# Nanobody mutations at the surface of a TauD/TfdA-like protein

The target was a TauD/TfdA-like domain-containing protein from Acidimicrobiales.

Target sequence: MTPAAWKITPLGAALGARVEGVDLRSLSDEAWEAVDVLFSEYLVLAFPDQSLTPAQHVAIGEHFGDPFLHPFLTPIPEHPAILEVLKEEHEIGTFGGEHWHCDISFQSPPAAVSLLLGHEIPPIGGDTLFANQFSAYETLSPQLQDLLEGLQAEHCYPNMAAAPTTAARHPLVRVHPVSGRKAIFVNSAFVSKIDGLADDESDMLLAMLEKHQTRTEFIIRVGWSPGQVLIWDNRATLHYAMNDYPGHRRRLQRVTAMERP

Starting nanobody, numbered sequentially along the chain: DVQLVESGGGLVQPGGSLRLSCAASESISGYLFMAWYRQGPGEQRELVAVIMSGGGAKYADSVKGRFTISRDNAKNMVYLLMSNLRPEDTAVYYCNRFKRRPWGQGTQVTVSS

In silico complex, binder last:
């Protein structure tokens, strides 16, 4: 089923694969089916050496779902579905993404897949970490699994007036709509509170989950190169952008595909 | 839990300015959002301004153009520069990591002639 010209290299034991020999601009239906099978297995796919226009980047994202148009962040010119992830060489300190999160969980339906294209990459540093949330669920004791499956949480983005709905409720445990596997669906960027618990109970459970979800054995570290596309499953992973390239510019562009009803 | 200590409030005349500070007990670099809220007499706490870790900021319509939020992640500080203050800006002001506990004691701003 995987085309013979493709080279599949696991990125680590937890998740992720590099897929070489692929031109994302020109995939047949059969090749797309092969990508979907790999994506379901590995959750994070790295495609090096891509030469995509912004329109091609959006079109590739449309395979996975409807493009997300962020209500508050400014997209690149002429492409409302593309957000730039940029740190200039003179900037000191932190930037966005330096925390464990998944994308766009404040929507219903939430984000399914993000597609990040590297344009300018530091010679060293700027890696992206990913944490497998199937493994995080599957390694919990059965009693904790049962507890979590009965709970929902509020996921919020700041709403400054009559803005569109920027809050959604999701189960703490999601059944993946493609694989049927269960993942912990909590992230510290957007989750405000677990419904039905006292405030201190919610705080304690969220703190425990945040520590558990990012245990070392669930994590891979993915390096970047110019023209590399990373595609990842927001329903089953958390990610973290390293800020360890002082004096070097880093520029990437992101398309997010929303889960289809 | 992070502790947040607000300061810089006080009594000011209409049209005046104040700069509020928020000191965090631990690194805020990993917090996507930092925010200022206010709570007037008999009112619920309302979001006034929010700033992302990368520097983008958003404001409530009632303060847009008059207030500026900033953050210094290296110093674990968040600021709110308030100018052209009005009596309706009178409130206890709180710093927070957006809709998360715990809340600090806040700092009182009173705008009165």
């Amino acid at each position: 089923m995987t085309p013979a010209a493709w080279k599949i290299t696991p990125l680590g034991a937890a998740l992720g694969a590099r897929v070489e020999g692929v031109d994302l601009r020109s995939l047949s239906d059969e090749a797309w089916e092969a990508v979907d099978v790999l994506f379901s297995e590995y959750l994070v796919l790295a495609f090096p050496d891509q030469s995509l226009t912004p329109a091609q980047h959006v079109a590739i994202g449309e395979h996975f779902g409807d493009p997300f148009l962020h209500p508050f962040l400014t997209p690149i010119p002429e492409h409302p579905a593309i957000l730039e992830v940029l740190k200039e060489e003179h900037e000191i300190g932190t930037f966005g993404g330096e925390h464990w999160h998944c994308d766009i969980s404040f929507q219903s339906p939430p984000a399914a897949v993000s597609l990040l294209l590297g344009h300018e990459i530091p010679p060293i540093g700027g890696d992206t970490l990913f944490a497998n949330q199937f493994s995080a669920y599957e390694t919990l004791s059965p009693q904790l699994q049962d507890l979590l499956e009965g709970l929902q949480a509020e996921h919020c983005y700041p709403n400054m007036a009559a803005a569109p709905t920027t809050a959604a409720r999701h189960p703490l445990v999601r059944v993946h709509p493609v694989s049927g596997r269960k993942a912990i669906f909590v992230n510290s960027a957007f989750v405000s509170k677990i419904d039905g618990l006292a405030d201190d109970e919610s705080d304690m459970l969220l703190a425990m989950l945040e520590k558990h979800q990012t245990r070392t054995e669930f994590i891979i570290r993915v390096g970047w190169s110019p023209g590399q596309v990373l595609i990842w499953d927001n329903r089953a992973t958390l990610h973290y952008a390293m800020n360890d390239y002082p004096g070097h510019r880093r520029r990437l562009q992101r398309v997010t595909a929303m889960e289809r009803p | 839990d992070v502790q947040l200590v607000e300061s810089g409030g006080g009594l000011v005349q209409p049209g005046g300015s104040l700069r509020l500070s928020c000191a965090a007990s631990e690194s805020i670099s990993g917090y996507l959002f930092m925010a200022w809220y206010r709570q007037g007499p008999g009112e619920q706490r309302e979001l006034v301004a929010v700033i992302m870790s990368g520097g983008g900021a958003k404001y409530a319509d009632s303060v847009k153009g008059r207030f500026t939020i900033s953050r210094d992640n290296a110093k674990n500080m968040v600021y709110l520069l308030m100018s052209n203050l009005r009596p309706e800006d009178t409130a206890v002001y709180y710093c927070n990591r957006f809709k998360r506990r715990p809340w600090g004691q806040g700092t009182q701003v009173t705008v009165s002639s």

All structures and binding effects were computed, and would need to be confirmed by experiment.

## Around the target's C156–P158 stretch

The first mutant combined S29E and F98W. Binder S29, in CDR1, grazed target T94 and E98, while F98, in CDR3, packed against target C156, Y157 and P158. The pair was expected to weaken the complex greatly, and the parent sequence was retained. E29 rested on T94 and W98 kept the same partners, so the contacts did not explain the decline.

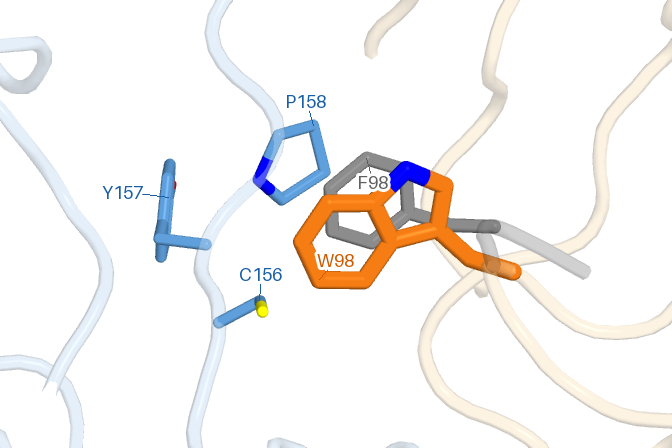
F98W beside target C156, Y157 and P158, with the old side chain in gray, the new one in orange and target residues in blue, as in all close-ups. Only one of the repeated predictions is pictured each time, with dashes for its possible hydrogen bonds; a bond that most other predictions lack is treated as absent in the text.

V50G and S53V altered CDR2, where V50 lay against target P158 and M160 and S53 hydrogen-bonded to the backbone of target F95. In predicted binding, the parent sequence held a large advantage. The mutant could not be placed reliably on the target. Glycine removes a nonpolar side chain and valine lacks serine's hydroxyl, so either could have contributed.

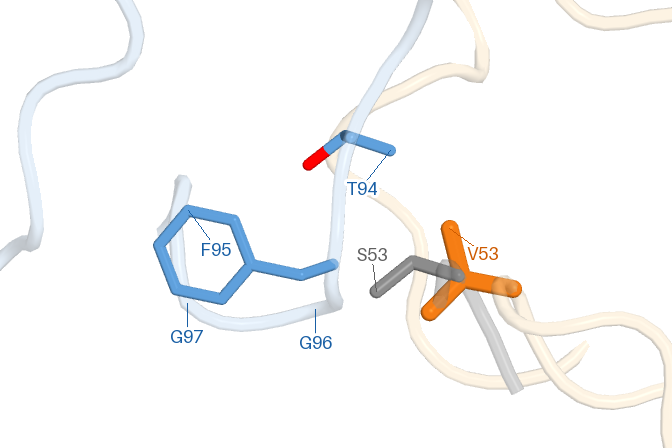
S53V beside target T94, F95, G96 and G97.

F98W was then paired with R100K. Alongside F98's contacts with target C156–P158, binder R100 hydrogen-bonded to the backbone of target V191, touched S192 and formed a salt bridge with E210. In silico, this looked like a major downgrade. K100 kept only the V191 bond, while W98 again retained its partners. Two poor results with tryptophan suggested that its larger ring fitted badly, although it was never tested alone.

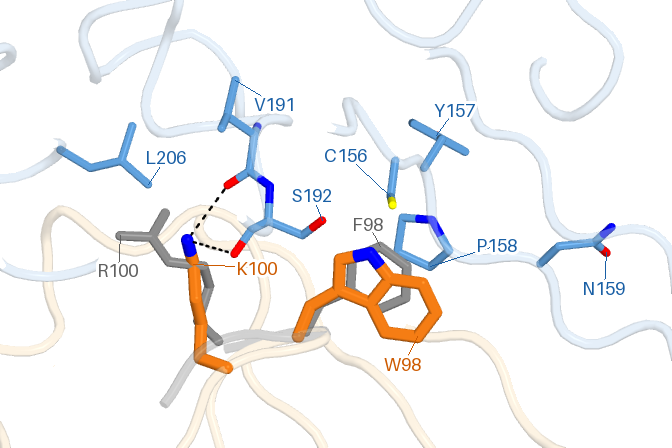
F98W and R100K with target C156–N159, V191, S192 and L206.

G30P and F98V replaced a CDR1 glycine that skimmed target E98 and H99, and the ring lying on target C156–P158. The mutant was predicted to bind far less tightly than the parent sequence. V98 reached only P158, binder K99 lost target C156, and P30 just brushed H99. Valine was probably too small to cover this patch, though proline may also have constrained CDR1.

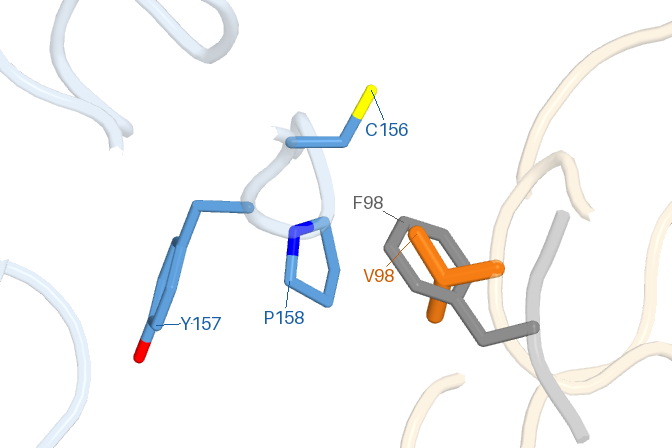
F98V beside target C156, Y157 and P158.

## The target's T94–H99 loop and D199–D203 helix

F33W and S53Y enlarged two binder residues: F33, which packed against target Y157, P158 and F190, and S53, which bonded to the target F95 backbone. The mutant showed poorer predicted binding. Y53 contacted T94, F95 and E98, hydrogen-bonding to T94 and E98, but binder W33 and L32 both lost F190, and R101 lost its salt bridge to target D203. The added bulk may have gained contacts on one side at the expense of the other.

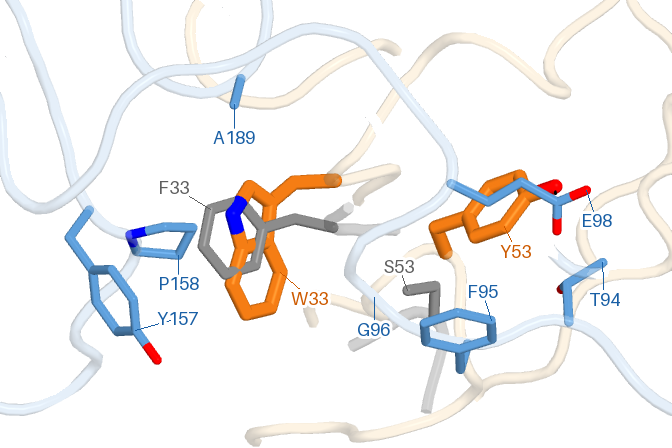
F33W and S53Y with target T94–G96, E98, Y157, P158 and A189.

S53P and R101S removed the serine bonded to target F95 and a CDR3 arginine that hydrogen-bonded to the target D199 backbone and paired with D203. Modelled binding was severely impaired, and no dependable bound structure emerged. Proline cannot donate a hydrogen bond, and serine offers no charge to the acidic helix, so both were plausible causes.

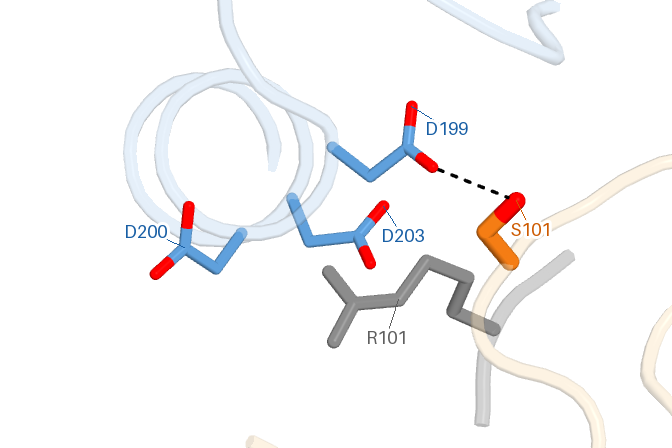
R101S beside target D199, D200 and D203.

L32V and R101I changed the CDR1 leucine resting on target H99 and F190, and the arginine facing target D199 and D203. Together they were expected to weaken the complex. V32 touched H99 and A189, and I101 merely leaned on D199. Binder R100 took over the D203 salt bridge but gave up its bond to target V191, which suggested that a neighboring charge was an imperfect substitute.

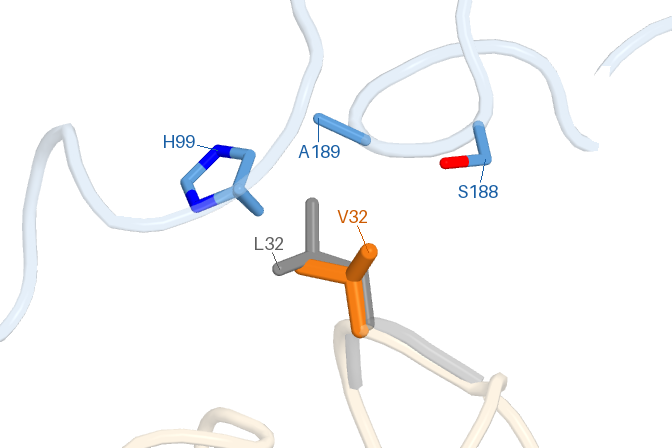
L32V near target H99, S188 and A189, with the old binder superimposed on the new pose.

## CDR2 near target F72 and L73, with changes in CDR3

G56I added a side chain at a CDR2 position that had no consistent contact with the target. The predicted advantage went to the mutant, which became the parent sequence. I56 lightly touched target L73. This single mutation may have helped by extending nonpolar contact at the rim, although so faint a contact was only a partial explanation.

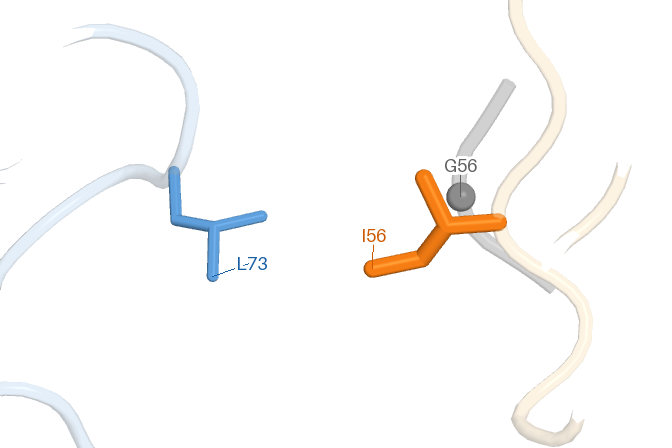
G56I beside target L73.

K58Q and R100K came next. In the current parent sequence, K58 lay on target M160, while R100 touched target S192 and paired with E210. The combination looked like an upgrade in silico and was carried forward. Q58 packed against F72 and M160 and hydrogen-bonded to the backbones of P158 and M160. K100 traded its predecessor's contacts for bonds to the S188 and V191 backbones, and binder I56 settled onto target L73.

Glutamine's amide can both donate and accept hydrogen bonds, which plausibly suited the exposed backbone, but neither mutation was isolated. The result also suggested that F98W had been the main liability in its earlier pairing with R100K.

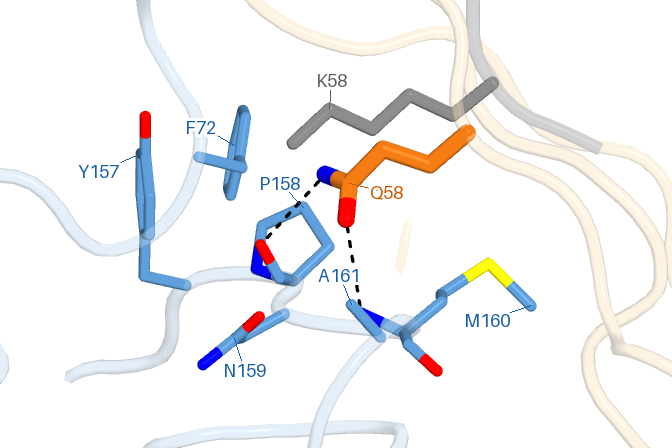
K58Q with target F72 and Y157–A161.

M52L and R101K were both conservative. Binder M52 grazed target F72 and Y157, and R101 lay against target D199 while pairing with D203. The mutant was predicted to bind much less tightly than the parent sequence. L52 only brushed Y157, K101 formed its salt bridge with D199 instead, and binder K100 lost its bond to target S188. Positive charge alone may not have replaced arginine's reach and broad guanidinium group, though M52L could have shared responsibility.

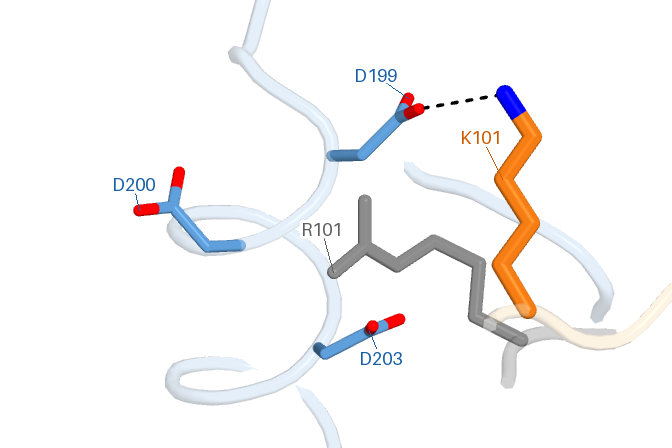
R101K beside target D199, D200 and D203.

## Target H99 and the central patch

G30K and L32E introduced charges into CDR1, where G30 skimmed target E98 and H99 and L32 packed against target H99 and F190. The mutant showed better predicted binding and became the parent sequence. E32 hydrogen-bonded to H99 and packed against H99 and A189, while K30 stayed peripheral. Binder S53 gained bonds to the target F95 and G97 backbones, and framework R71 met target T94 as N73 lost its bond there. A polar partner for histidine may have improved the seating of this target loop, but the two mutations were not separated.

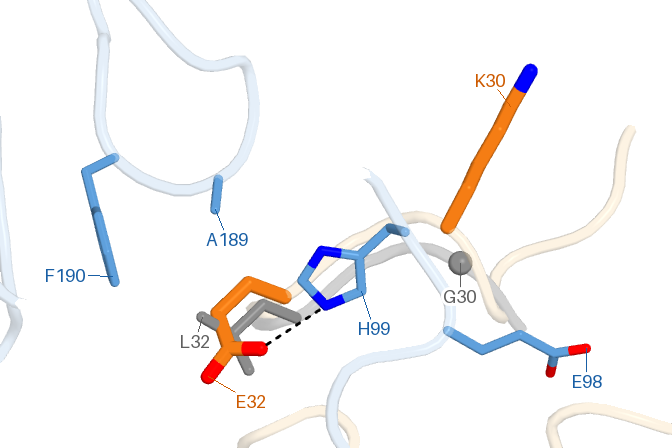
L32E and G30K with target E98, H99, A189 and F190.

G54R and F98K replaced a CDR2 glycine whose backbone bonded to target T94, and the ring covering target C156–P158 and T165. Computed binding was heavily impaired, and the mutant's position on the target was uncertain. Lysine would place a charge on a largely nonpolar patch, while arginine might crowd the close approach to T94.

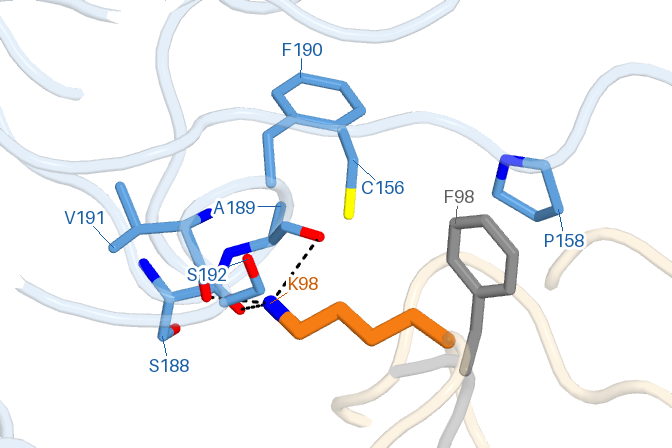
F98K with target C156, P158 and S188–S192.

E32S and M52I shortened the glutamate engaging target H99 and A189, and replaced the methionine now packed against target F72 and Y157. They were expected to weaken the complex. S32 kept a hydrogen bond to H99 but no packing, and I52 lost F72. The recently gained contacts of binder S53 and R71 also disappeared. Side-chain length may have mattered at both positions, as neither branched replacement for M52 reached F72.

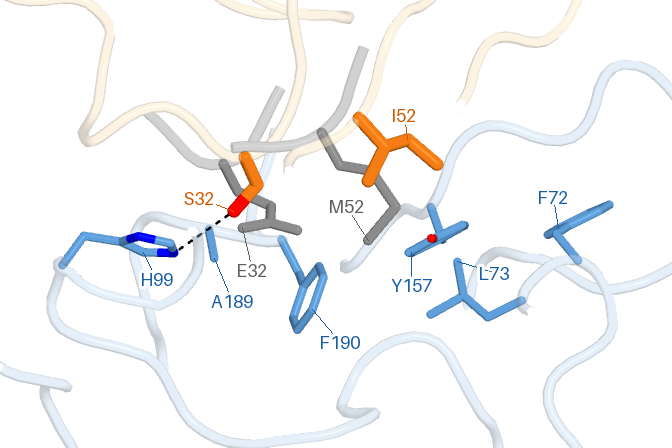
E32S and M52I with target F72, L73, H99, Y157, A189 and F190.

V50L and G55D changed CDR2 residues that packed against target P158 and grazed target T94, respectively. The parent sequence had the advantage in predicted binding. Both new residues kept those contacts, but binder S53 lost its backbone bonds to target F95 and G97, and N73 lost one to target G93. Extra bulk or the loss of a flexible glycine may have shifted CDR2.

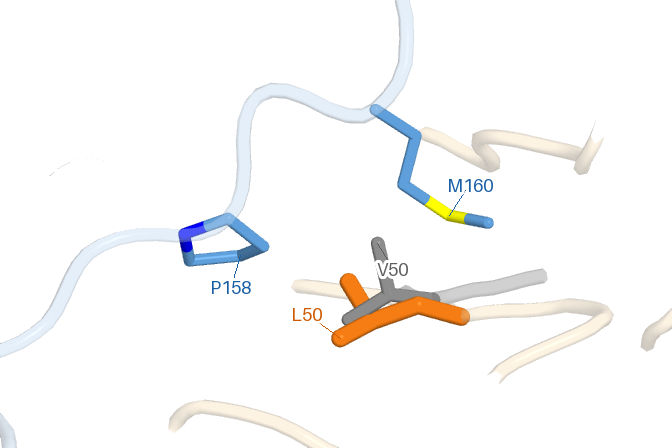
V50L beside target P158 and M160.

K99P replaced a CDR3 lysine that formed a salt bridge with target E154 and lay against C156. In silico, it looked like a downgrade. P99 touched target F190 and S192 instead, while binder Q58 and N73 lost their hydrogen bonds to the target backbone. The missing charge and a stiffer CDR3 probably outweighed the new packing.

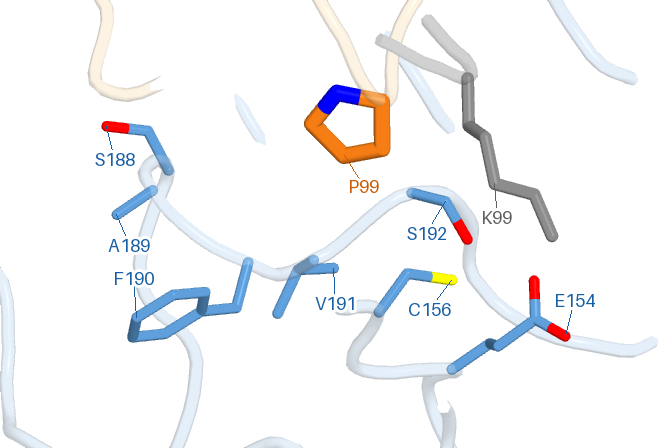
K99P with target E154, C156 and S188–S192.

## What the predictions favor

The best design carried G30K, L32E, G56I, K58Q and R100K. Its interface was modelled with confidence, and it was predicted to bind far better than the starting nanobody.

Final sequence: DVQLVESGGGLVQPGGSLRLSCAASESISKYEFMAWYRQGPGEQRELVAVIMSGGIAQYADSVKGRFTISRDNAKNMVYLLMSNLRPEDTAVYYCNRFKKRPWGQGTQVTVSS

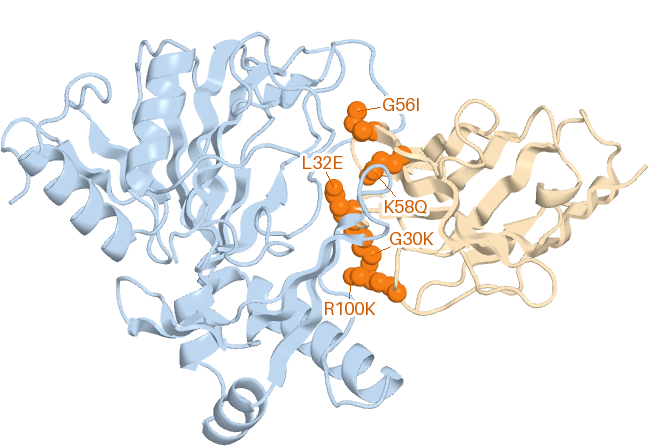
The final complex, with the target in pale blue, the binder in pale orange and side chains differing from the start as orange spheres.

The predictions favored a nonpolar core, with binder F33 and F98 over target Y157 and P158, supported by L47, V50, an unbranched M52 and I56 at the rim. Around it, they favored polar groups matched to specific partners: binder E32 for target H99, small S53 and G54 against the target T94–G97 backbone, and Q58 for the backbone at target P158 and M160. In CDR3, they favored K99 for target E154, K100 for the target S188 and V191 backbones, and R101 for target D199 and D203.

Mutants that resized or charged F98, replaced S53 or R101, or put proline at position 99 all fared worse in the predictions. Only G56I and K99P were tested alone, so the other preferences remained inferences from paired mutations and modelled contacts.